Student: The target is archaeal small ribosomal subunit protein uS10: MKSYIKIRLEADNPEELQYVIDQIMQVAQAYNMKVVGPVPLPTKELKIVTRRTPCGDGSDTYETWRKRIRKRYITIYGDDKSIRNLLKIKVPPTVYIKIKMGQNKAK

The starting nanobody is: QVQLVESGGGLVQTGDSLRLSCAASGRTDSLDIMGWFRQAPGKERELVAAIIISVAETYYADFAKGRFTISRDNAKNMLYLRMSSLKPEDTAVYYCAADEEVNLNKIYTDYDYWGQGTQVTVSS

Modelled complex:
Amino acid sequence: MKSYIKIRLEADNPEELQYVIDQIMQVAQAYNMKVVGPVPLPTKELKIVTRRTPCGDGSDTYETWRKRIRKRYITIYGDDKSIRNLLKIKVPPTVYIKIKMGQNKAK
Amino acid sequence: QVQLVESGGGLVQTGDSLRLSCAASGRTDSLDIMGWFRQAPGKERELVAAIIISVAETYYADFAKGRFTISRDNAKNMLYLRMSSLKPEDTAVYYCAADEEVNLNKIYTDYDYWGQGTQVTVSS
Repeated sequence: MKSYIKIRLEADNPEELQYVIDQIMQVAQAYNMKVVGPVPLPTKELKIVTRRTPCGDGSDTYETWRKRIRKRYITIYGDDKSIRNLLKIKVPPTVYIKIKMGQNKAK
Repeated sequence: QVQLVESGGGLVQTGDSLRLSCAASGRTDSLDIMGWFRQAPGKERELVAAIIISVAETYYADFAKGRFTISRDNAKNMLYLRMSSLKPEDTAVYYCAADEEVNLNKIYTDYDYWGQGTQVTVSS
């Protein structure tokens, strides 16, 4: 019976995001699992406005801080035993990872 | 959708064992993970143990390792938590939880379905 795992990744640090993606790809390759993705999803941008200086002359200087939340979607197909190995990847605490596992019936 | 009902709590003595049960009903075939959480008065809710249903992979909090065992009866849609060597620090309300998706980085968060909880009290 063919199984799948759908993985959603979100992170603001592209290096940590890529680290997780690389682990996923390495495991999939080692166990000959079919990979669809990683598909980039729209990046969420968070805007944080901080007041730099109070100014009494009628102009305020604001510092804009931008946080970009990068999103990736990966689907992997394989045997139940092979897919279980994806549950053992090391995920930094700054990387949001959600999975859904299931089984497809043969076509 | 999914309903979770805990049972098996009660008053026990230090060193005793206790088995909690959680009966799942409704659309249980869509669930991907189930787990046990606990909340002591004045503290935040914390994971005790979780199990990914399709592969039976288990996760335990550090305080639970070696003392608690999570298990599931797939045919009956029952989740169990066997607690042994109980300590007064284990006194809390224990909750059954379930979700259709697994948050691998934070197994102890983002559950959609929760039971009402069962009280476990461990006396000296």

Tutor: Every structure and binding effect here is a computer prediction, not a measurement.

Student: Numbering each chain sequentially, the first binder substitution is p.Val102Tyr, in CDR3. What does the valine touch, and is replacing it bad news for binding?

Tutor: The starting design has no reliable pose, so its contacts are unknown. And yes, the prediction is bad news. The start remains the incumbent, our best design so far.

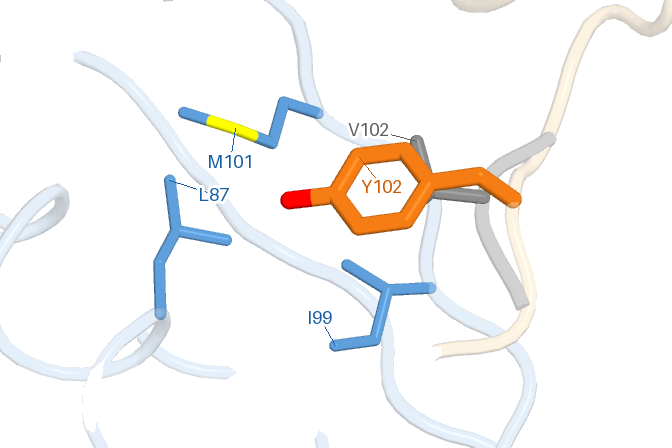
The binder's p.Val102Tyr is shown with the old side chain gray, the new one orange, and target Leu87, Ile99 and Met101 blue. Each close-up shows one of several predicted models, with close polar atoms joined by dashes; the text goes by what most predictions agree on, which may be fewer bonds.

Student: Does p.Ile52Met, in CDR2, hurt binding?

Tutor: Yes, it hurts predicted binding. Methionine is more flexible than the branched isoleucine, but there are no trustworthy contacts to explain the loss.

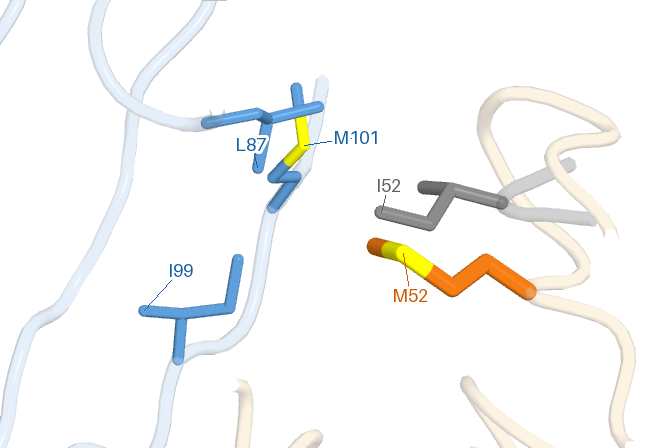
Here p.Ile52Met appears with target Leu87, Ile99 and Met101.

Student: Would ordering p.Ser30Thr/p.Ile52Met, which adds a CDR1 change, give me a better binder?

Tutor: No, a worse one is predicted. With an extra methyl group at position 30, the methionine mutant still trails the start and cannot be placed confidently.

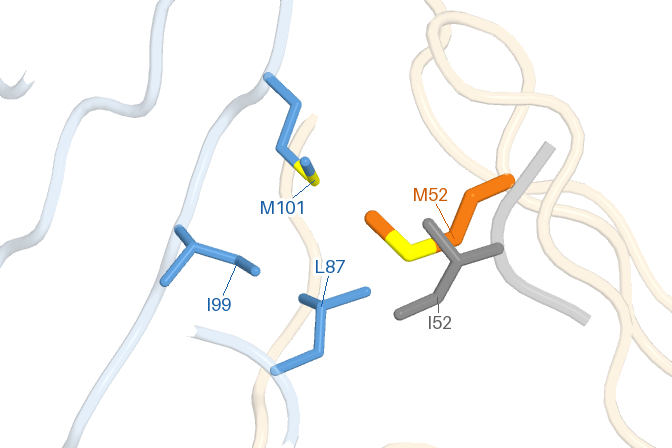
This mutant's p.Ile52Met is drawn with target Leu87, Ile99 and Met101.

Student: I would like to ask whether p.Val55Tyr/p.Asp110Glu, in CDR2 and CDR3, is bad news.

Tutor: Yes, it is computed to be. One side chain becomes aromatic and the other a longer acid, but their effects cannot be separated.

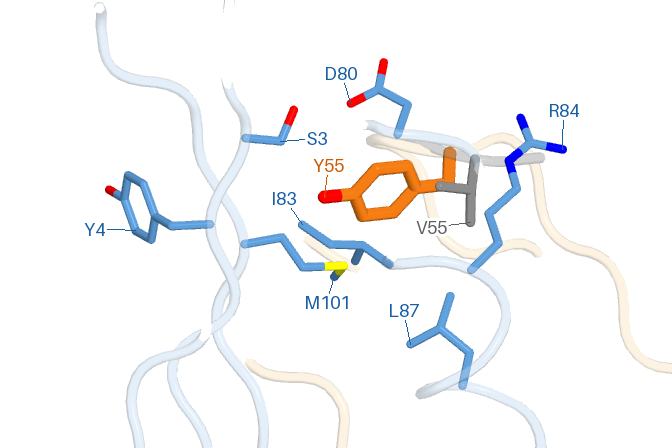
The view shows p.Val55Tyr with target Asp80, Ile83, Arg84 and Met101.

Student: Does p.Val102Pro/p.Leu104Phe, both in CDR3, hurt binding?

Tutor: Yes, modelled binding suffers. Proline restricts the backbone and removes a hydrogen-bond donor, though with the pose unresolved that is only a possible cause.

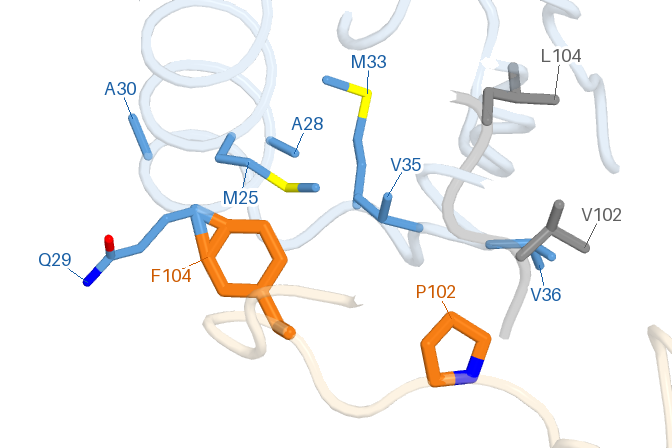
The old binder overlays the new pose for p.Val102Pro/p.Leu104Phe, with target Met25, Gln29 and Val35.

Student: Would p.Asn105Ile, also in CDR3, give me a better binder than I have now?

Tutor: No, the expectation is a worse binder. Trading a polar amide for a hydrocarbon leaves the placement uncertain.

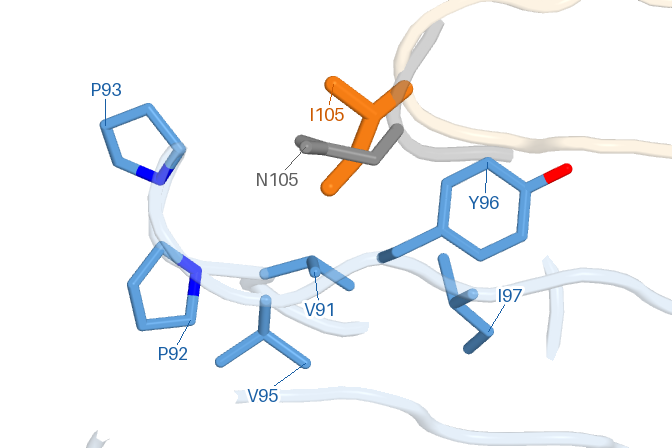
Target Val91, Pro92 and Ile97 accompany p.Asn105Ile.

Student: Is p.Ala56Gly/p.Glu57Leu, in CDR2, bad news?

Tutor: Yes, for predicted binding it is. The pair frees the backbone and removes a negative charge, and either might matter.

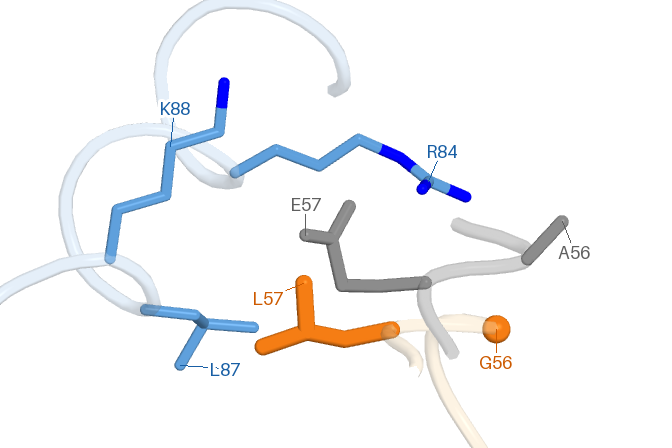
Both sites of p.Ala56Gly/p.Glu57Leu appear with target Arg84, Leu87 and Lys88.

Student: Does p.Ile52Asn hurt binding?

Tutor: Yes, it is predicted to. Like methionine, polar asparagine lacks isoleucine's branch next to the backbone, so shape may count here.

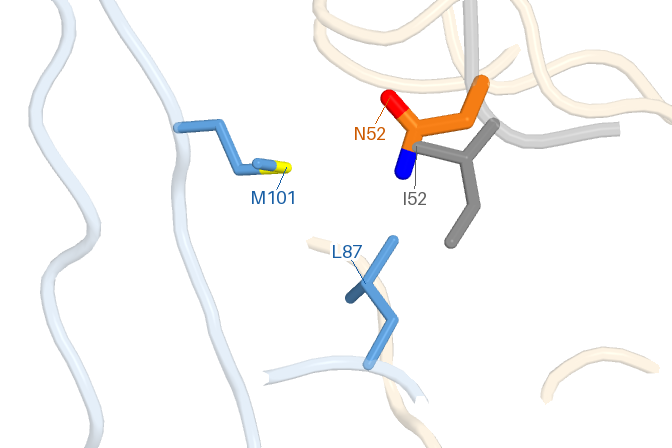
This close-up shows p.Ile52Asn with target Leu87 and Met101.

Student: Would ordering p.Ser30Phe/p.Asn103Val, in CDR1 and CDR3, get me a better binder?

Tutor: No, it is modelled as worse. Making these two polar positions hydrophobic yields no dependable pose.

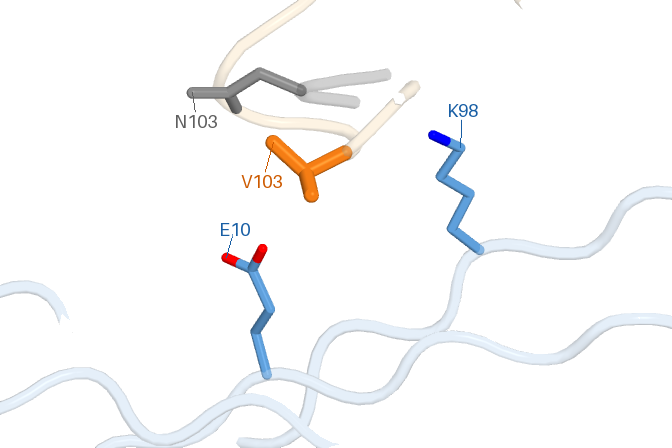
For p.Asn103Val, the old binder is superimposed on the new pose, with target Glu10 and Lys98.

Student: Is p.Leu104Phe alone bad news?

Tutor: Yes, the aromatic ring lowers predicted binding even without the proline, for no clear structural reason. The start is still the incumbent.

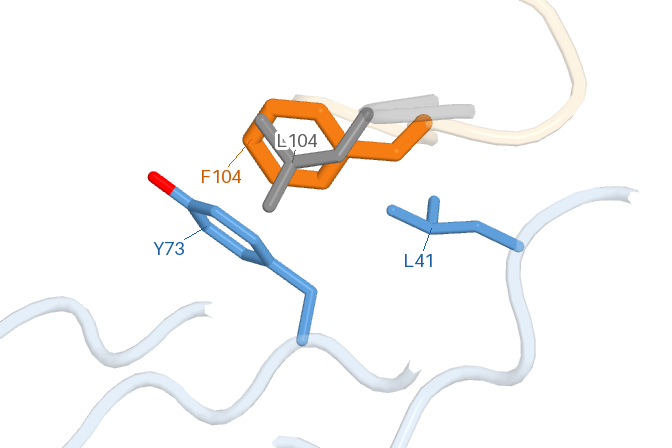
Target Leu41 and Tyr73 are drawn with p.Leu104Phe, the old binder overlaid on the new pose.

Student: Does p.Ile52Val/p.Val102Ile hurt binding?

Tutor: No, it helps in the prediction, and this mutant becomes the incumbent. A credible pose emerges, with binder Val52 against target Leu87. Binder Ile102 touches target Ile99 and Met101 and makes a backbone-to-backbone hydrogen bond with Ile99. Both positions stay branched and hydrophobic, so adjusting their sizes may let CDR3 settle along the target strand. Neither substitution can take the credit alone.

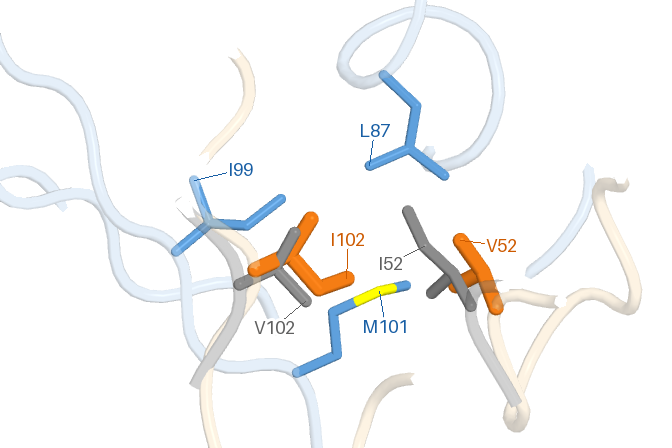
The pair p.Ile52Val/p.Val102Ile is shown with target Leu87, Ile99 and Met101.

Student: Binder Asn103 now rests against target Lys98. Would p.Asn103Asp give me a better binder?

Tutor: Yes, a better one is predicted, and we carry it forward. Aspartate still touches Lys98, and its negative charge plausibly suits the lysine, although no salt bridge appears between them. Binder Val52 gains contact with target Met101, while binder Glu101 loses its salt bridge to target Lys98 and its packing against Lys100. These mixed changes do not fully explain the gain.

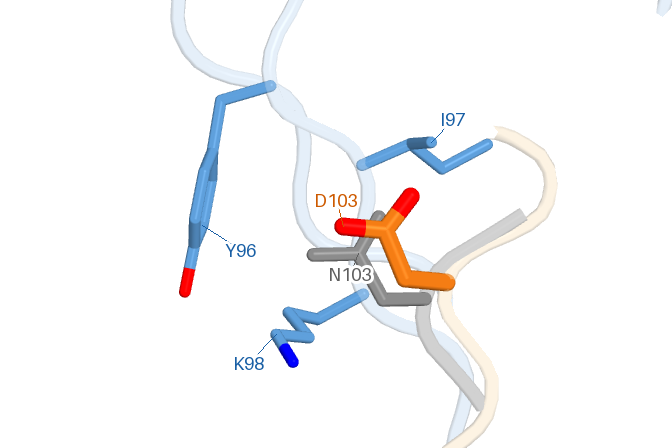
Here p.Asn103Asp appears with target Tyr96, Ile97 and Lys98.

Student: Binder Glu57 lies against target Leu87. I would like to ask whether p.Glu57Leu is bad news.

Tutor: Yes, very bad news: predicted binding falls sharply and the pose becomes unreliable. Pairing two leucines sounds attractive, but that target helix also carries Arg84 and Lys88, whose positive charges probably favor an acid. Glu57 stays.

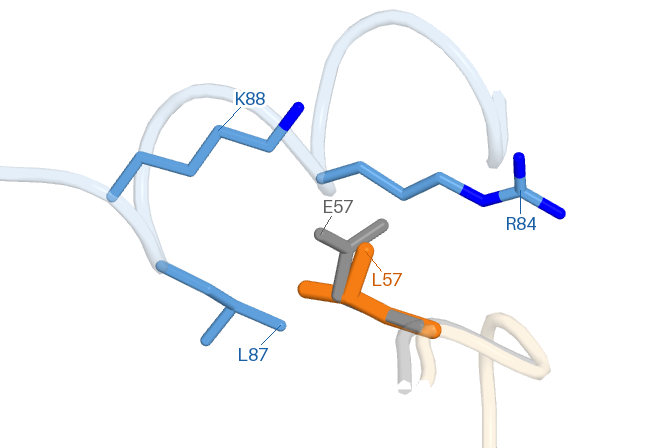
The p.Glu57Leu mutant is laid onto the earlier pose, with target Arg84, Leu87 and Lys88.

Student: Binder Ser54, in CDR2, only grazes target Asp80, Met101 and Gln103. Does p.Ser54Leu hurt binding?

Tutor: No, it helps predicted binding greatly, giving a new incumbent. Leucine sits against target Met101 and Gln103. Its longer, nonpolar side chain probably covers surface that serine can hardly reach.

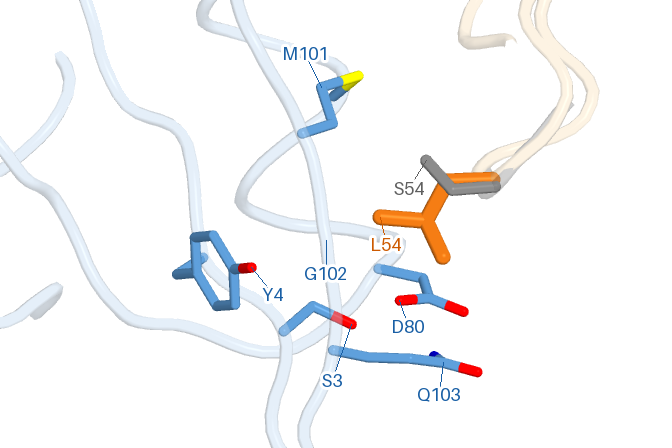
Target Asp80, Met101 and Gln103 are shown with p.Ser54Leu.

Student: Binder Asp32, in CDR1, touches target Lys100 and Met101, with a salt bridge to the lysine and a hydrogen bond to the methionine's backbone. Binder Leu104 nestles among target Leu87, Ile89, Val91, Ile97 and Ile99. Would ordering p.Asp32Leu/p.Leu104Ile give me a better binder?

Tutor: No, a far worse one is expected, so the incumbent stands. Leu32 keeps the packing but loses both polar bonds, and Ile104 no longer reaches target Val91 or Ile97. Binder Ser30 and Glu100 lose their backbone hydrogen bonds to target Lys100, although binder Glu101 now touches it. Binder Ile102 also stops packing against target Ile99. Lost charge pairing and a poorer hydrophobic fit could both contribute.

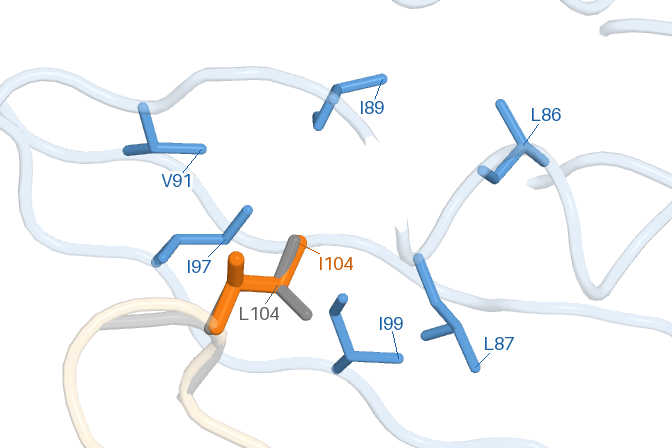
The view shows p.Leu104Ile with target Leu87, Ile89, Val91, Ile97 and Ile99.

Student: In CDR2, binder Leu54 contacts target Met101 and Gln103, while binder Tyr59 just brushes target Leu87. Is p.Leu54Val/p.Tyr59Arg bad news?

Tutor: Yes, computed binding is much worse, and neither substitution is kept. Val54 touches target Met101 and Gly102 but misses Gln103, and Arg59 hydrogen-bonds to the backbone of target Leu87. Binder Val55 gains contact with target Ile83, while binder Leu104 gains a backbone hydrogen bond with target Ile97 but leaves Ile89. New hydrogen bonds evidently guarantee nothing. Valine's shorter reach may be the cost, but so may the arginine.

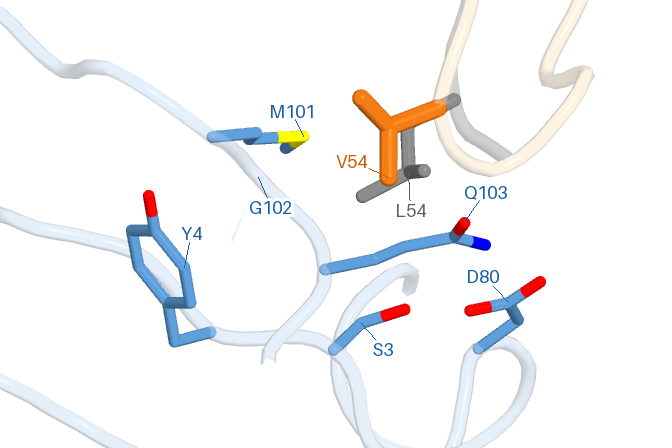
Here p.Leu54Val is drawn with target Met101, Gly102 and Gln103.

Student: Binder Ile102 meets target Ile99 through both packing and a backbone hydrogen bond. Does p.Ile102Asp hurt binding?

Tutor: Yes, it hurts predicted binding severely, and no convincing pose remains. Burying a charge against a hydrophobic side chain is probably costly enough to disrupt the backbone pairing too. Ile102 stays.

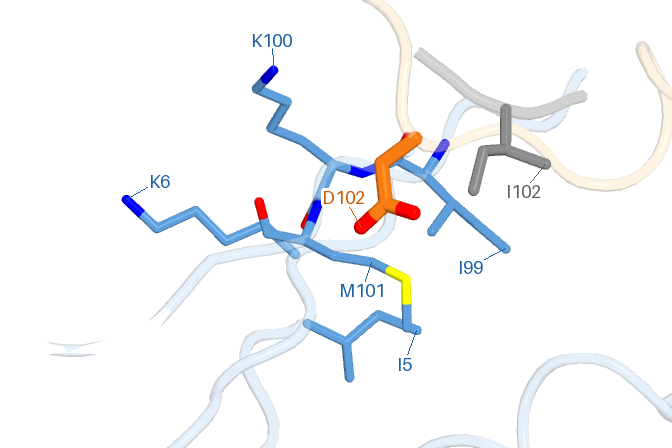
The p.Ile102Asp mutant overlays the earlier pose, with target Ile99, Lys100 and Met101.

Student: With binder Leu54 still against target Met101 and Gln103, would p.Leu54Ala give me a better binder?

Tutor: No, the prediction is a much worse binder. Alanine keeps contact with Met101 but loses Gln103, and binder Glu57 loses the salt bridge it makes with target Arg84 in the incumbent. Serine, valine and alanine all lack leucine's packing against Gln103, which suggests that reach matters here.

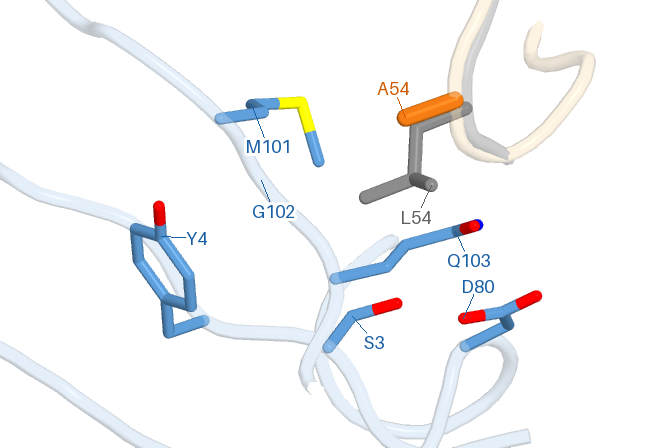
This close-up shows p.Leu54Ala with target Asp80, Met101 and Gln103.

Student: Which design comes out best overall?

Tutor: The one carrying p.Ile52Val/p.Ser54Leu/p.Val102Ile/p.Asn103Asp. It is predicted to bind far better than the start, with moderate confidence in its interface. Its sequence is: QVQLVESGGGLVQTGDSLRLSCAASGRTDSLDIMGWFRQAPGKERELVAAIVILVAETYYADFAKGRFTISRDNAKNMLYLRMSSLKPEDTAVYYCAADEEIDLNKIYTDYDYWGQGTQVTVSS

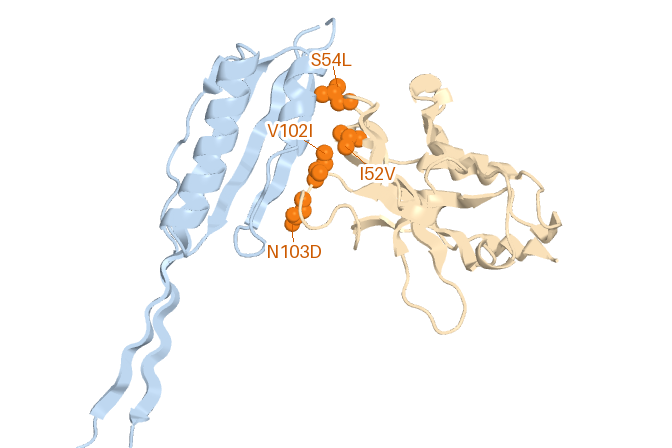
The whole final complex has the target in pale blue, the binder in pale orange, and side chains that differ from the start as orange spheres.

Student: What does this target want from a binder?

Tutor: The predictions favor aliphatic side chains of closely matched size. In CDR3, binder Ile102 pairs with the target strand at Ile99, and binder Leu104 fills the hydrophobic patch between that strand and target Leu87. In CDR2, binder Val52 covers target Leu87, binder Leu54 spans target Met101 and Gln103, and binder Val55 meets target Asp80, Arg84 and Met101.

Around that core, they favor acids facing the target's basic residues: binder Asp32, Glu57 and Glu101 form salt bridges with target Lys100, Arg84 and Arg8, respectively. Binder Asp103 is favored too, although it ends up against target Ile97. Binder Asn105 adds a hydrogen bond to the backbone of target Pro92, and binder Ser30 and Glu100 add backbone hydrogen bonds to target Lys100.

They argue against shortening binder position 54, putting an acid at 102, or making Glu57 hydrophobic, and probably Asp32 as well. More tentatively, since those poses are uncertain, they disfavor aromatic rings at 102 and 104, methionine or asparagine at 52, and isoleucine at 105.